Replacements in a nanobody against PqqD

The starting design is a 121-residue nanobody, modelled against the helices and a neighbouring strand of bacterial PqqD, the peptide chaperone of pyrroloquinoline quinone biosynthesis. All structures and outcomes here are computed, and none is measured.

Target: MSVDLNSRPRFAAGCRMAENNNQHVLLMPERALRLNGPSLEIVSRCDGKHTVAQIVGELQLLYSKAEPRKVEQDILGYLALLQKERALDFEP

Starting binder: EVQLVESGGGVVQPGGSLRLSCAASGFTFSSYAMSWVRQAPGKGPEWVSWIMFGEALLFYADSVKGRFTISRDNSKNTLYLQMNSLRPEDTALYYCARDVMGAEEGPGPYSSQGTLVTVSS

Here is the predicted structure of the unmutated complex.
């Protein structure tokens, strides 16, 4: 896990959110990723202003039936995957 | 080499149930989100459900919510889809896929070949 809880994810260059026919997507230079349910909630908060910790806390409230530690692990893993896919940069 | 091999398809009457399995090899299964995708005759792919590696965050398309249950067993490198209360419109070729969220176009290089589910009297 390389994602720091105090860092602030934002969209990498060339990436932006879009919506087509009620389907949210993260647009990237060479593809688009579908955003739905938890992935939409996470990516919509990647604005360079929310810390990862804030994203985790807000999602834990939204998905309160799930074990909070497992929600955190899933968010950290998802953000790390998006970083690996060059969709996000993380600000201090 | 990444391999995903699905099973459990077949012919079932409306209202019936099927359980699909997807066996994974060639990668660290527990480090990836996994998806079930279906493609009905004459239609484009529909992302039916996905599940994060830790199983806390997951998604269902509105068309299957309440009837289908996605799950995974990371110790067996296996993804599952329990399909209950099946309807004729659920008839499709079902694939599993390793991806972040799925692409807008068909299966990527990390998807299975598909198993046919036919819901018919």
């Amino acid at each position: 896990m390389s994602v720091d809880l105090n860092s602030r994810p934002r969209f990498a260059a060339g990436c932006r959110m879009a919506e087509n026919n009620n389907q949210h997507v993260l647009l990237m230079p060479e593809r688009a990723l579908r955003l739905n349910g938890p992935s939409l909630e996470i990516v919509s908060r990647c604005d360079g202003k929310h810390t990862v910790a804030q994203i985790v806390g807000e999602l834990q409230l939204l998905y309160s039936k799930a074990e909070p530690r497992k929600v955190e692990q899933d968010i950290l893993g998802y953000l790390a995957l998006l970083q690996k896919e060059r969709a996000l940069d993380f600000e201090p | 080499e990444v391999q995903l091999v699905e099973s459990g398809g077949g012919v079932v009457q409306p209202g019936g149930s099927l359980r699909l399995s997807c066996a994974a090899s060639g990668f660290t299964f527990s480090s990836y989100a996994m998806s079930w995708v279906r493609q009905a005759p004459g239609k484009g792919p529909e992302w039916v459900s996905w599940i994060m590696f830790g199983e806390a965050l997951l998604f269902y398309a509105d068309s299957v919510k309440g009837r289908f249950t996605i799950s995974r067993d990371n110790s067996k490198n296996t993804l599952y889809l329990q399909m209950n209360s099946l309807r004729p419109e659920d008839t499709a070729l079902y694939y599993c896929a390793r991806d972040v969220m799925g692409a807008e176009e068909g299966p990527g290089p990390y998807s299975s070949q598909g198993t046919l589910v036919t819901v018919s009297s």

Numbering runs sequentially along each chain, without an antibody scheme. The backbones of binder Gly54, Ala56 and Leu57 hydrogen-bond to target Asp74, while binder Met52 and Phe53 rest against the same helix. Binder Trp50 hydrogen-bonds to target Asn36, and binder Met101 touches target Leu33 and Tyr78. Each variant is built on the best design so far, called the template.

Problem: Should the F53R and L57Y variant bind worse than the template?

Solution: Yes, it is predicted to be far worse. In the template, binder Phe53 lies against target Asp74 and Gly77, and binder Leu57 nestles among target Pro38, Tyr63 and Val71. The variant cannot be placed reliably, so unwelcome charge at 53 or crowding at 57 is only an inference.

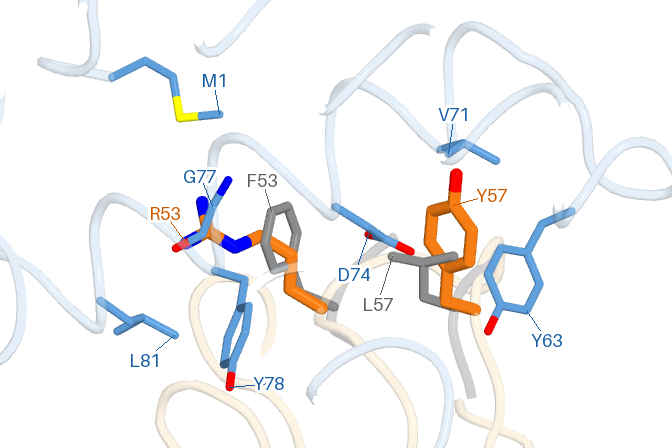
L57Y and F53R are laid onto the template's pose, with old side chains gray, new ones orange and target residues, including Tyr63, Asp74 and Tyr78, blue. Throughout, dashed lines are the polar contacts of just the one model drawn; the text counts only contacts that most of the models share.

Problem: Does combining L57F, F59Y, A103M and E104R weaken binding?

Solution: Yes, greatly, in the prediction. Binder Phe57 reaches further than leucine, to target Ile42, Leu59 and Ile75, and binder Tyr59 stays against target Asn36. Binder Met103 only grazes target Ala32, which position 104 now leaves. Binder Asp99 even gains a salt bridge to target Arg34, so the contacts do not readily explain the loss.

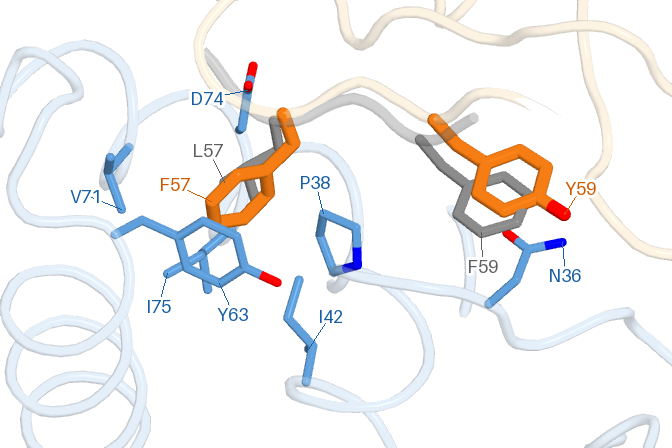
L57F and F59Y are shown with target Asn36, Pro38, Ile42 and Ile75.

Problem: What would you expect from Y32E, L57R, F59N and G102M?

Solution: Expect much weaker binding. No dependable arrangement emerges. Arginine brings charge to binder position 57, where leucine meets the nonpolar target Pro38 and Val71. That is a plausible cause, but the other replacements may contribute.

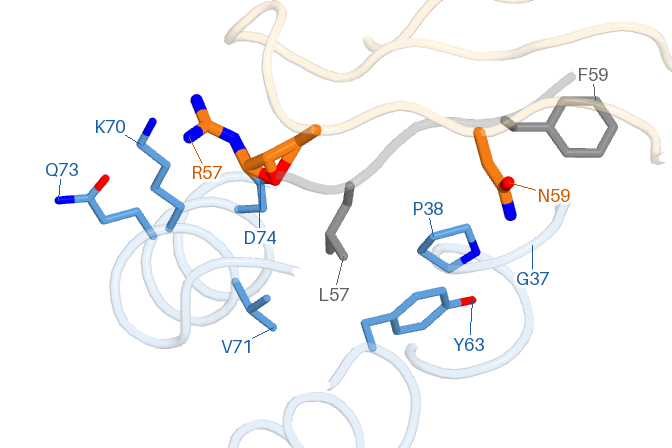
L57R and F59N appear with target Pro38, Tyr63, Val71 and Asp74.

Problem: Is A33E with G108S harmful or helpful to the complex?

Solution: Very harmful, as modelled. Binder Glu33 reaches target Tyr78 where alanine makes no lasting contact, and position 108 stays off the interface. Hydrogen bonds from binder Trp50 to target Asn36 and from binder Ala56 to target Asp74 disappear, suggesting that the longer, charged side chain disturbs the fit.

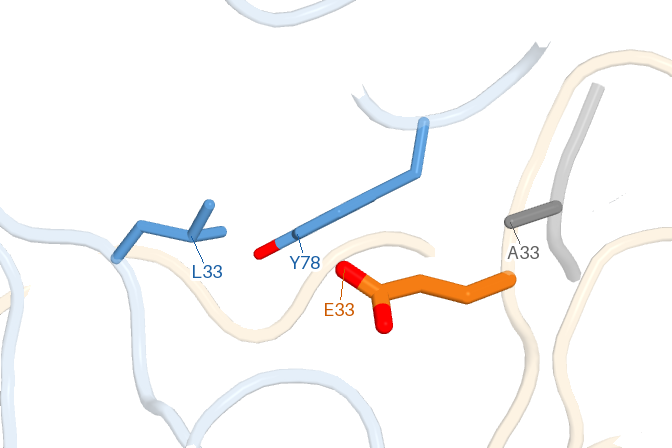
A33E is shown with target Leu33 and Tyr78.

Problem: Suppose F59L is swapped in. Is that an upgrade?

Solution: No, it is a large predicted downgrade. Binder Leu59 touches target Asn36, as phenylalanine does, and adds target Gly37 and Pro38. However, binder Trp50 loses its hydrogen bond to target Asn36 and its contact with target Ser39. The branched side chain may unsettle its neighbour.

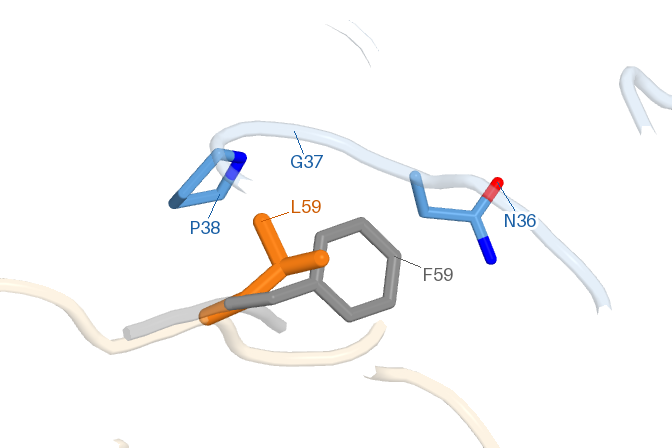
F59L is shown with target Asn36, Gly37 and Pro38.

Problem: Is A56M with G102W a gain or a loss?

Solution: A large computed loss. Binder Met56 keeps the backbone bond to target Asp74 but trades target Val71 for Ala66, perhaps because it outgrows alanine's niche. Binder Trp102 settles against target Arg34, while binder Met101 leaves target Tyr78. Either enlargement could be responsible.

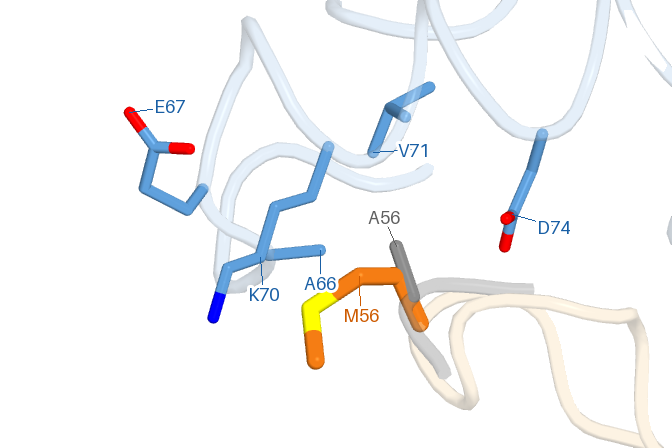
A56M appears with target Ala66, Lys70, Val71 and Asp74.

Problem: Should a variant with G54P, E55D, L58T and E104R bind worse than the template?

Solution: Yes, it is predicted to be worse. Binder Pro54 touches target Gln73 and Asp74 but lacks the backbone NH that glycine can donate to the aspartate. Binder positions 55 and 58 stay marginal, and position 104 leaves target Ala32. Binder Trp50 also loses its bond to target Asn36, so lost hydrogen bonding is a likely contributor.

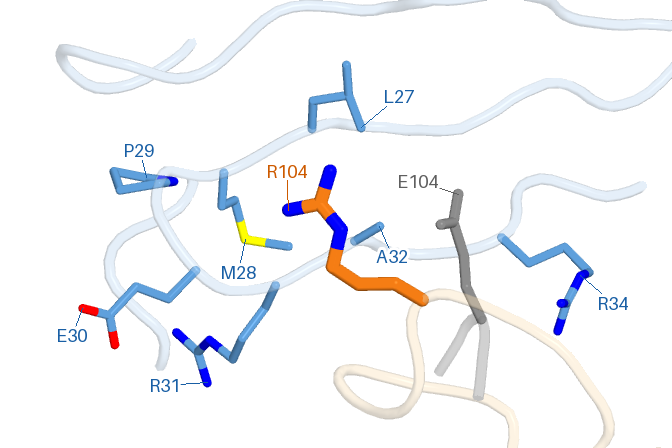
E104R is shown with target Glu30, Arg31, Ala32 and Arg34.

Problem: Does M101G with E104A weaken binding?

Solution: No, predicted binding looks about the same, and the starting design remains the template. Binder position 101 exchanges contact with target Leu33 and Tyr78 for a backbone hydrogen bond to target Ser39. Binder Ala104 bonds backbone to backbone with target Ala32. Closer main-chain contact may offset the missing methionine.

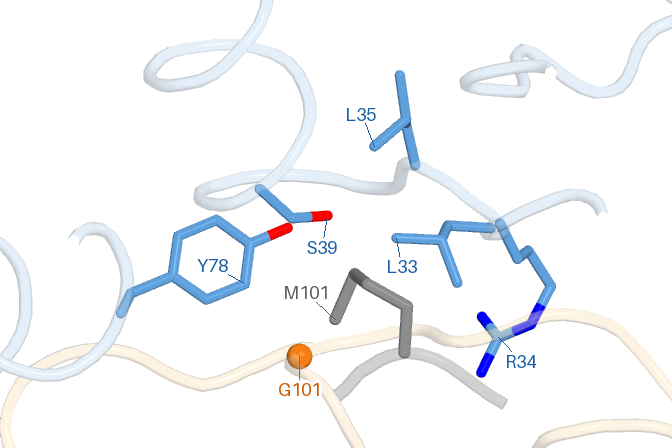
M101G is shown with target Leu33, Ser39 and Tyr78.

Problem: What would you expect from G54A?

Solution: Expect stronger binding, probably. Binder Ala54 preserves the backbone bond to target Asp74 and adds contact with target Lys70 and Gln73. Binder Phe53 gains its own backbone bond to that aspartate. The methyl group seems to fill spare room while keeping the NH that proline removes. This variant becomes the template.

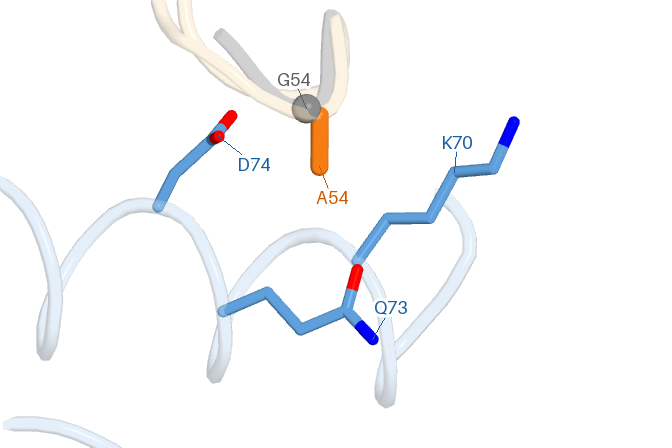
G54A appears with target Lys70, Gln73 and Asp74.

Problem: Is F59N with M101G harmful or helpful?

Solution: Helpful, by prediction, and both are carried forward. Binder Asn59 hydrogen-bonds to target Asn36, which phenylalanine merely touches. Binder Gly101 gives up methionine's contact with target Tyr78 and bonds to the backbone of target Arg34. Polar pairing seems to suit this stretch, although neither replacement is tested alone.

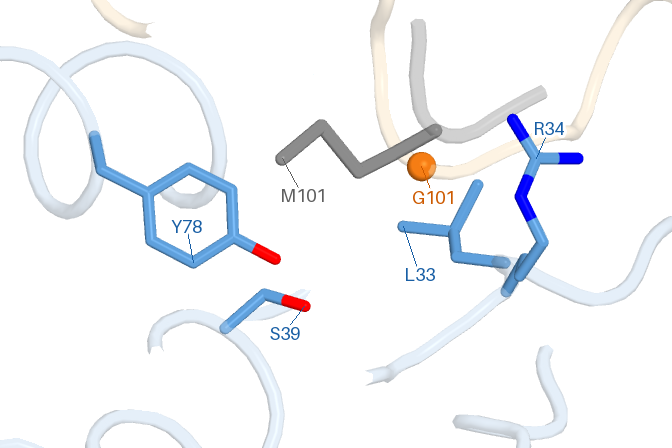
M101G appears with target Leu33, Arg34, Ser39 and Tyr78.

Problem: Suppose S30D, A33G, F53P and A103T go in together. Is that an upgrade?

Solution: Yes, a predicted upgrade, and the new template. Binder Pro53 only brushes target Asp74, surrendering phenylalanine's backbone bond and helix contacts, but binder Glu55 gains a backbone bond to that aspartate. Binder Leu57 shifts from target Tyr63 and Val71 to Ile75, and binder Gly101 loses its bond to target Arg34. The other replaced residues make little or no contact. Proline may shape the loop favorably, though its share is not isolated.

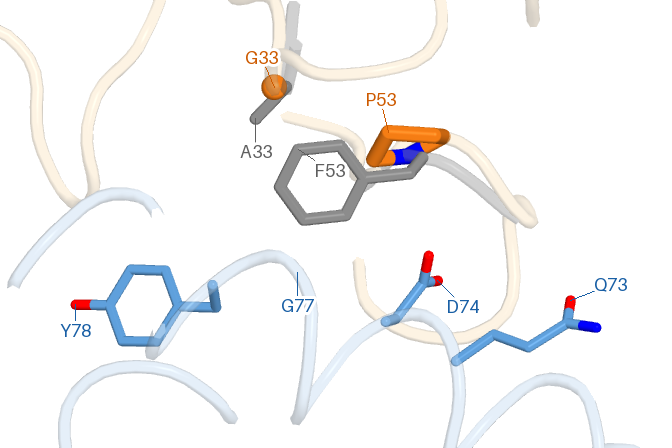
F53P and A33G are shown with target Asp74, Gly77 and Tyr78.

Problem: Is combining A54R, A56L, G101S and E105Q a gain or a loss?

Solution: A large predicted loss. The variant has no trustworthy placement, leaving only the old contacts as clues. Larger residues replace the binder alanines beside target Lys70 and may crowd the helix. Neutral glutamine also cannot keep binder Glu105's salt bridge to target Arg34.

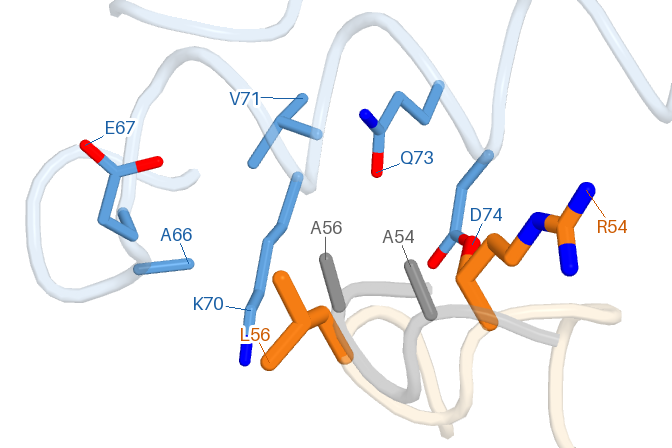
A56L and A54R appear with target Lys70, Val71, Gln73 and Asp74.

Problem: Should the A56H variant bind worse than the template?

Solution: Yes, far worse, as computed. Binder His56 retains the backbone bond to target Asp74 but loses alanine's contact with target Val71. Binder Ala54 also leaves target Lys70, and binder Leu57 leaves target Ile75. As with methionine and leucine here, excess bulk is the likely problem.

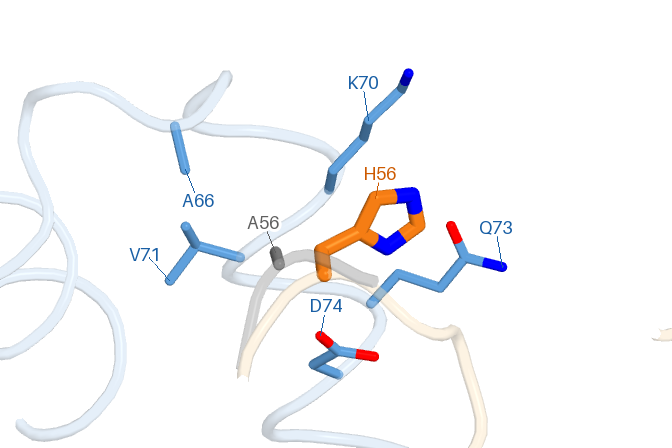
A56H is shown with target Lys70, Val71 and Asp74.

Problem: Does M52H with V100I weaken binding?

Solution: Yes, predicted binding falls sharply. In the template, binder Met52 lies against target Asp74 and Tyr78, and binder Val100 against target Glu85. Rigid, polar histidine may substitute poorly for flexible methionine, but the variant's placement is too uncertain to tell which replacement matters.

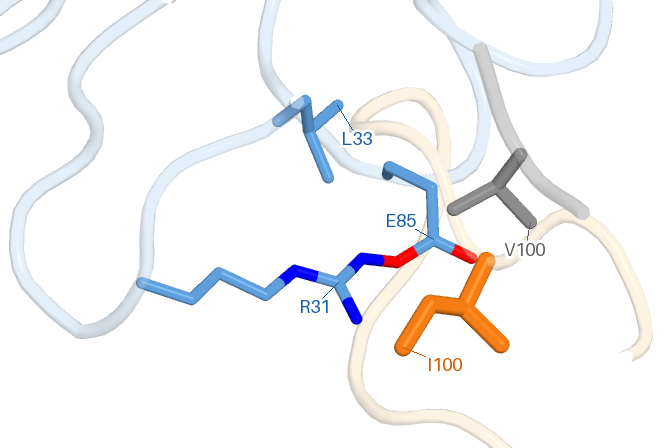
V100I is laid onto the template's pose beside target Arg31, Leu33 and Glu85.

Problem: What would you expect from L57F with E105D?

Solution: Expect much weaker binding. The shorter binder Asp105 loses glutamate's salt bridge to target Arg34. Binder Phe57 again spreads further, to target Ile42, Leu59, Tyr63 and Val71. The lost charge pair, an oversized ring or both may outweigh that wider contact.

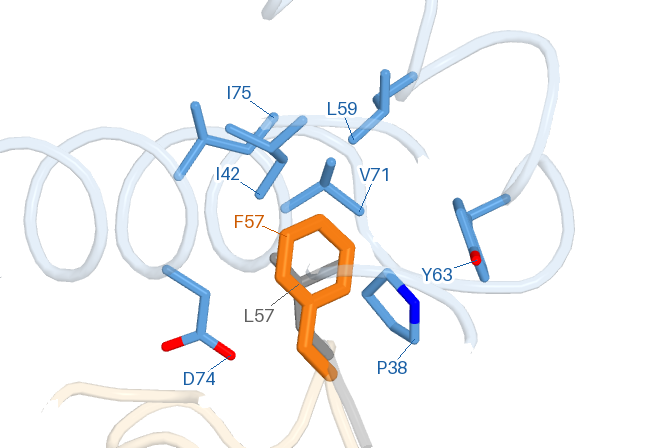
L57F appears with target Pro38, Ile42, Leu59, Tyr63 and Ile75.

Problem: Is P53F with V100R harmful or helpful?

Solution: Harmful, in the prediction. Binder Phe53 regains its helix contacts, but binder Glu55 exchanges its backbone bond to target Asp74 for a salt bridge to target Lys70. Binder Arg100 pairs with target Glu85 yet approaches the positive target Arg31, and binder Tyr32 leaves target Leu81 and Lys84. Repulsion and rearrangement may outweigh the new salt bridges.

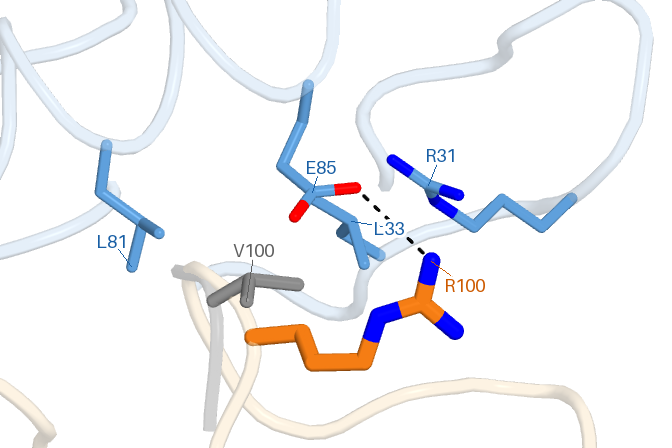
V100R is shown with target Arg31, Leu81 and Glu85.

The best design carries S30D, A33G, F53P, G54A, F59N, M101G and A103T, and is predicted to bind far better than the start, with a confidently modelled interface.

Final binder: EVQLVESGGGVVQPGGSLRLSCAASGFTFDSYGMSWVRQAPGKGPEWVSWIMPAEALLNYADSVKGRFTISRDNSKNTLYLQMNSLRPEDTALYYCARDVGGTEEGPGPYSSQGTLVTVSS

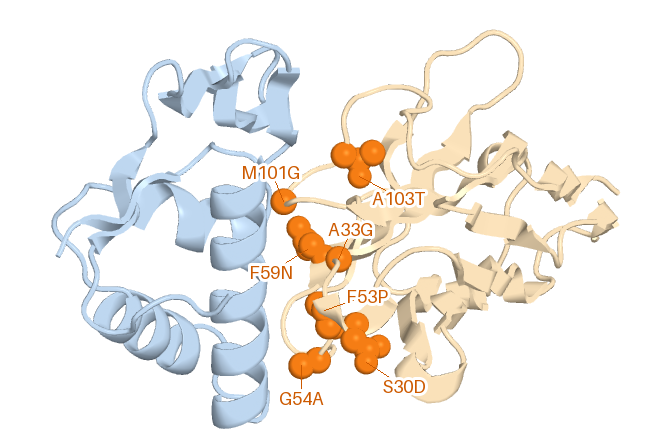
The final complex shows the target in pale blue and the binder in pale orange, with side chains that differ from the start as orange spheres.

The predictions favor a binder whose backbone at positions 54 to 57 hydrogen-bonds to target Asp74, with small alanines at 54 and 56, leucine at 57 and methionine at 52. They also favor binder Trp50 and Asn59 bonding to target Asn36, and binder Gly101 offering its backbone to target Tyr78. Support for binder Pro53, Asn59 and Gly101 comes only from combined replacements.

Around this core, binder Glu104 and Glu105 pair with target Arg31 and Arg34, binder Val100 meets target Glu85, and binder Tyr32 engages target Leu81 and Lys84. The predictions disfavor bulk at 56 and leucine at 59, as well as combinations that put aromatic or charged residues at 57 or remove glutamate from 105. Extra contact appears to be worth little when it costs the hydrogen bonds to target Asn36 and Asp74.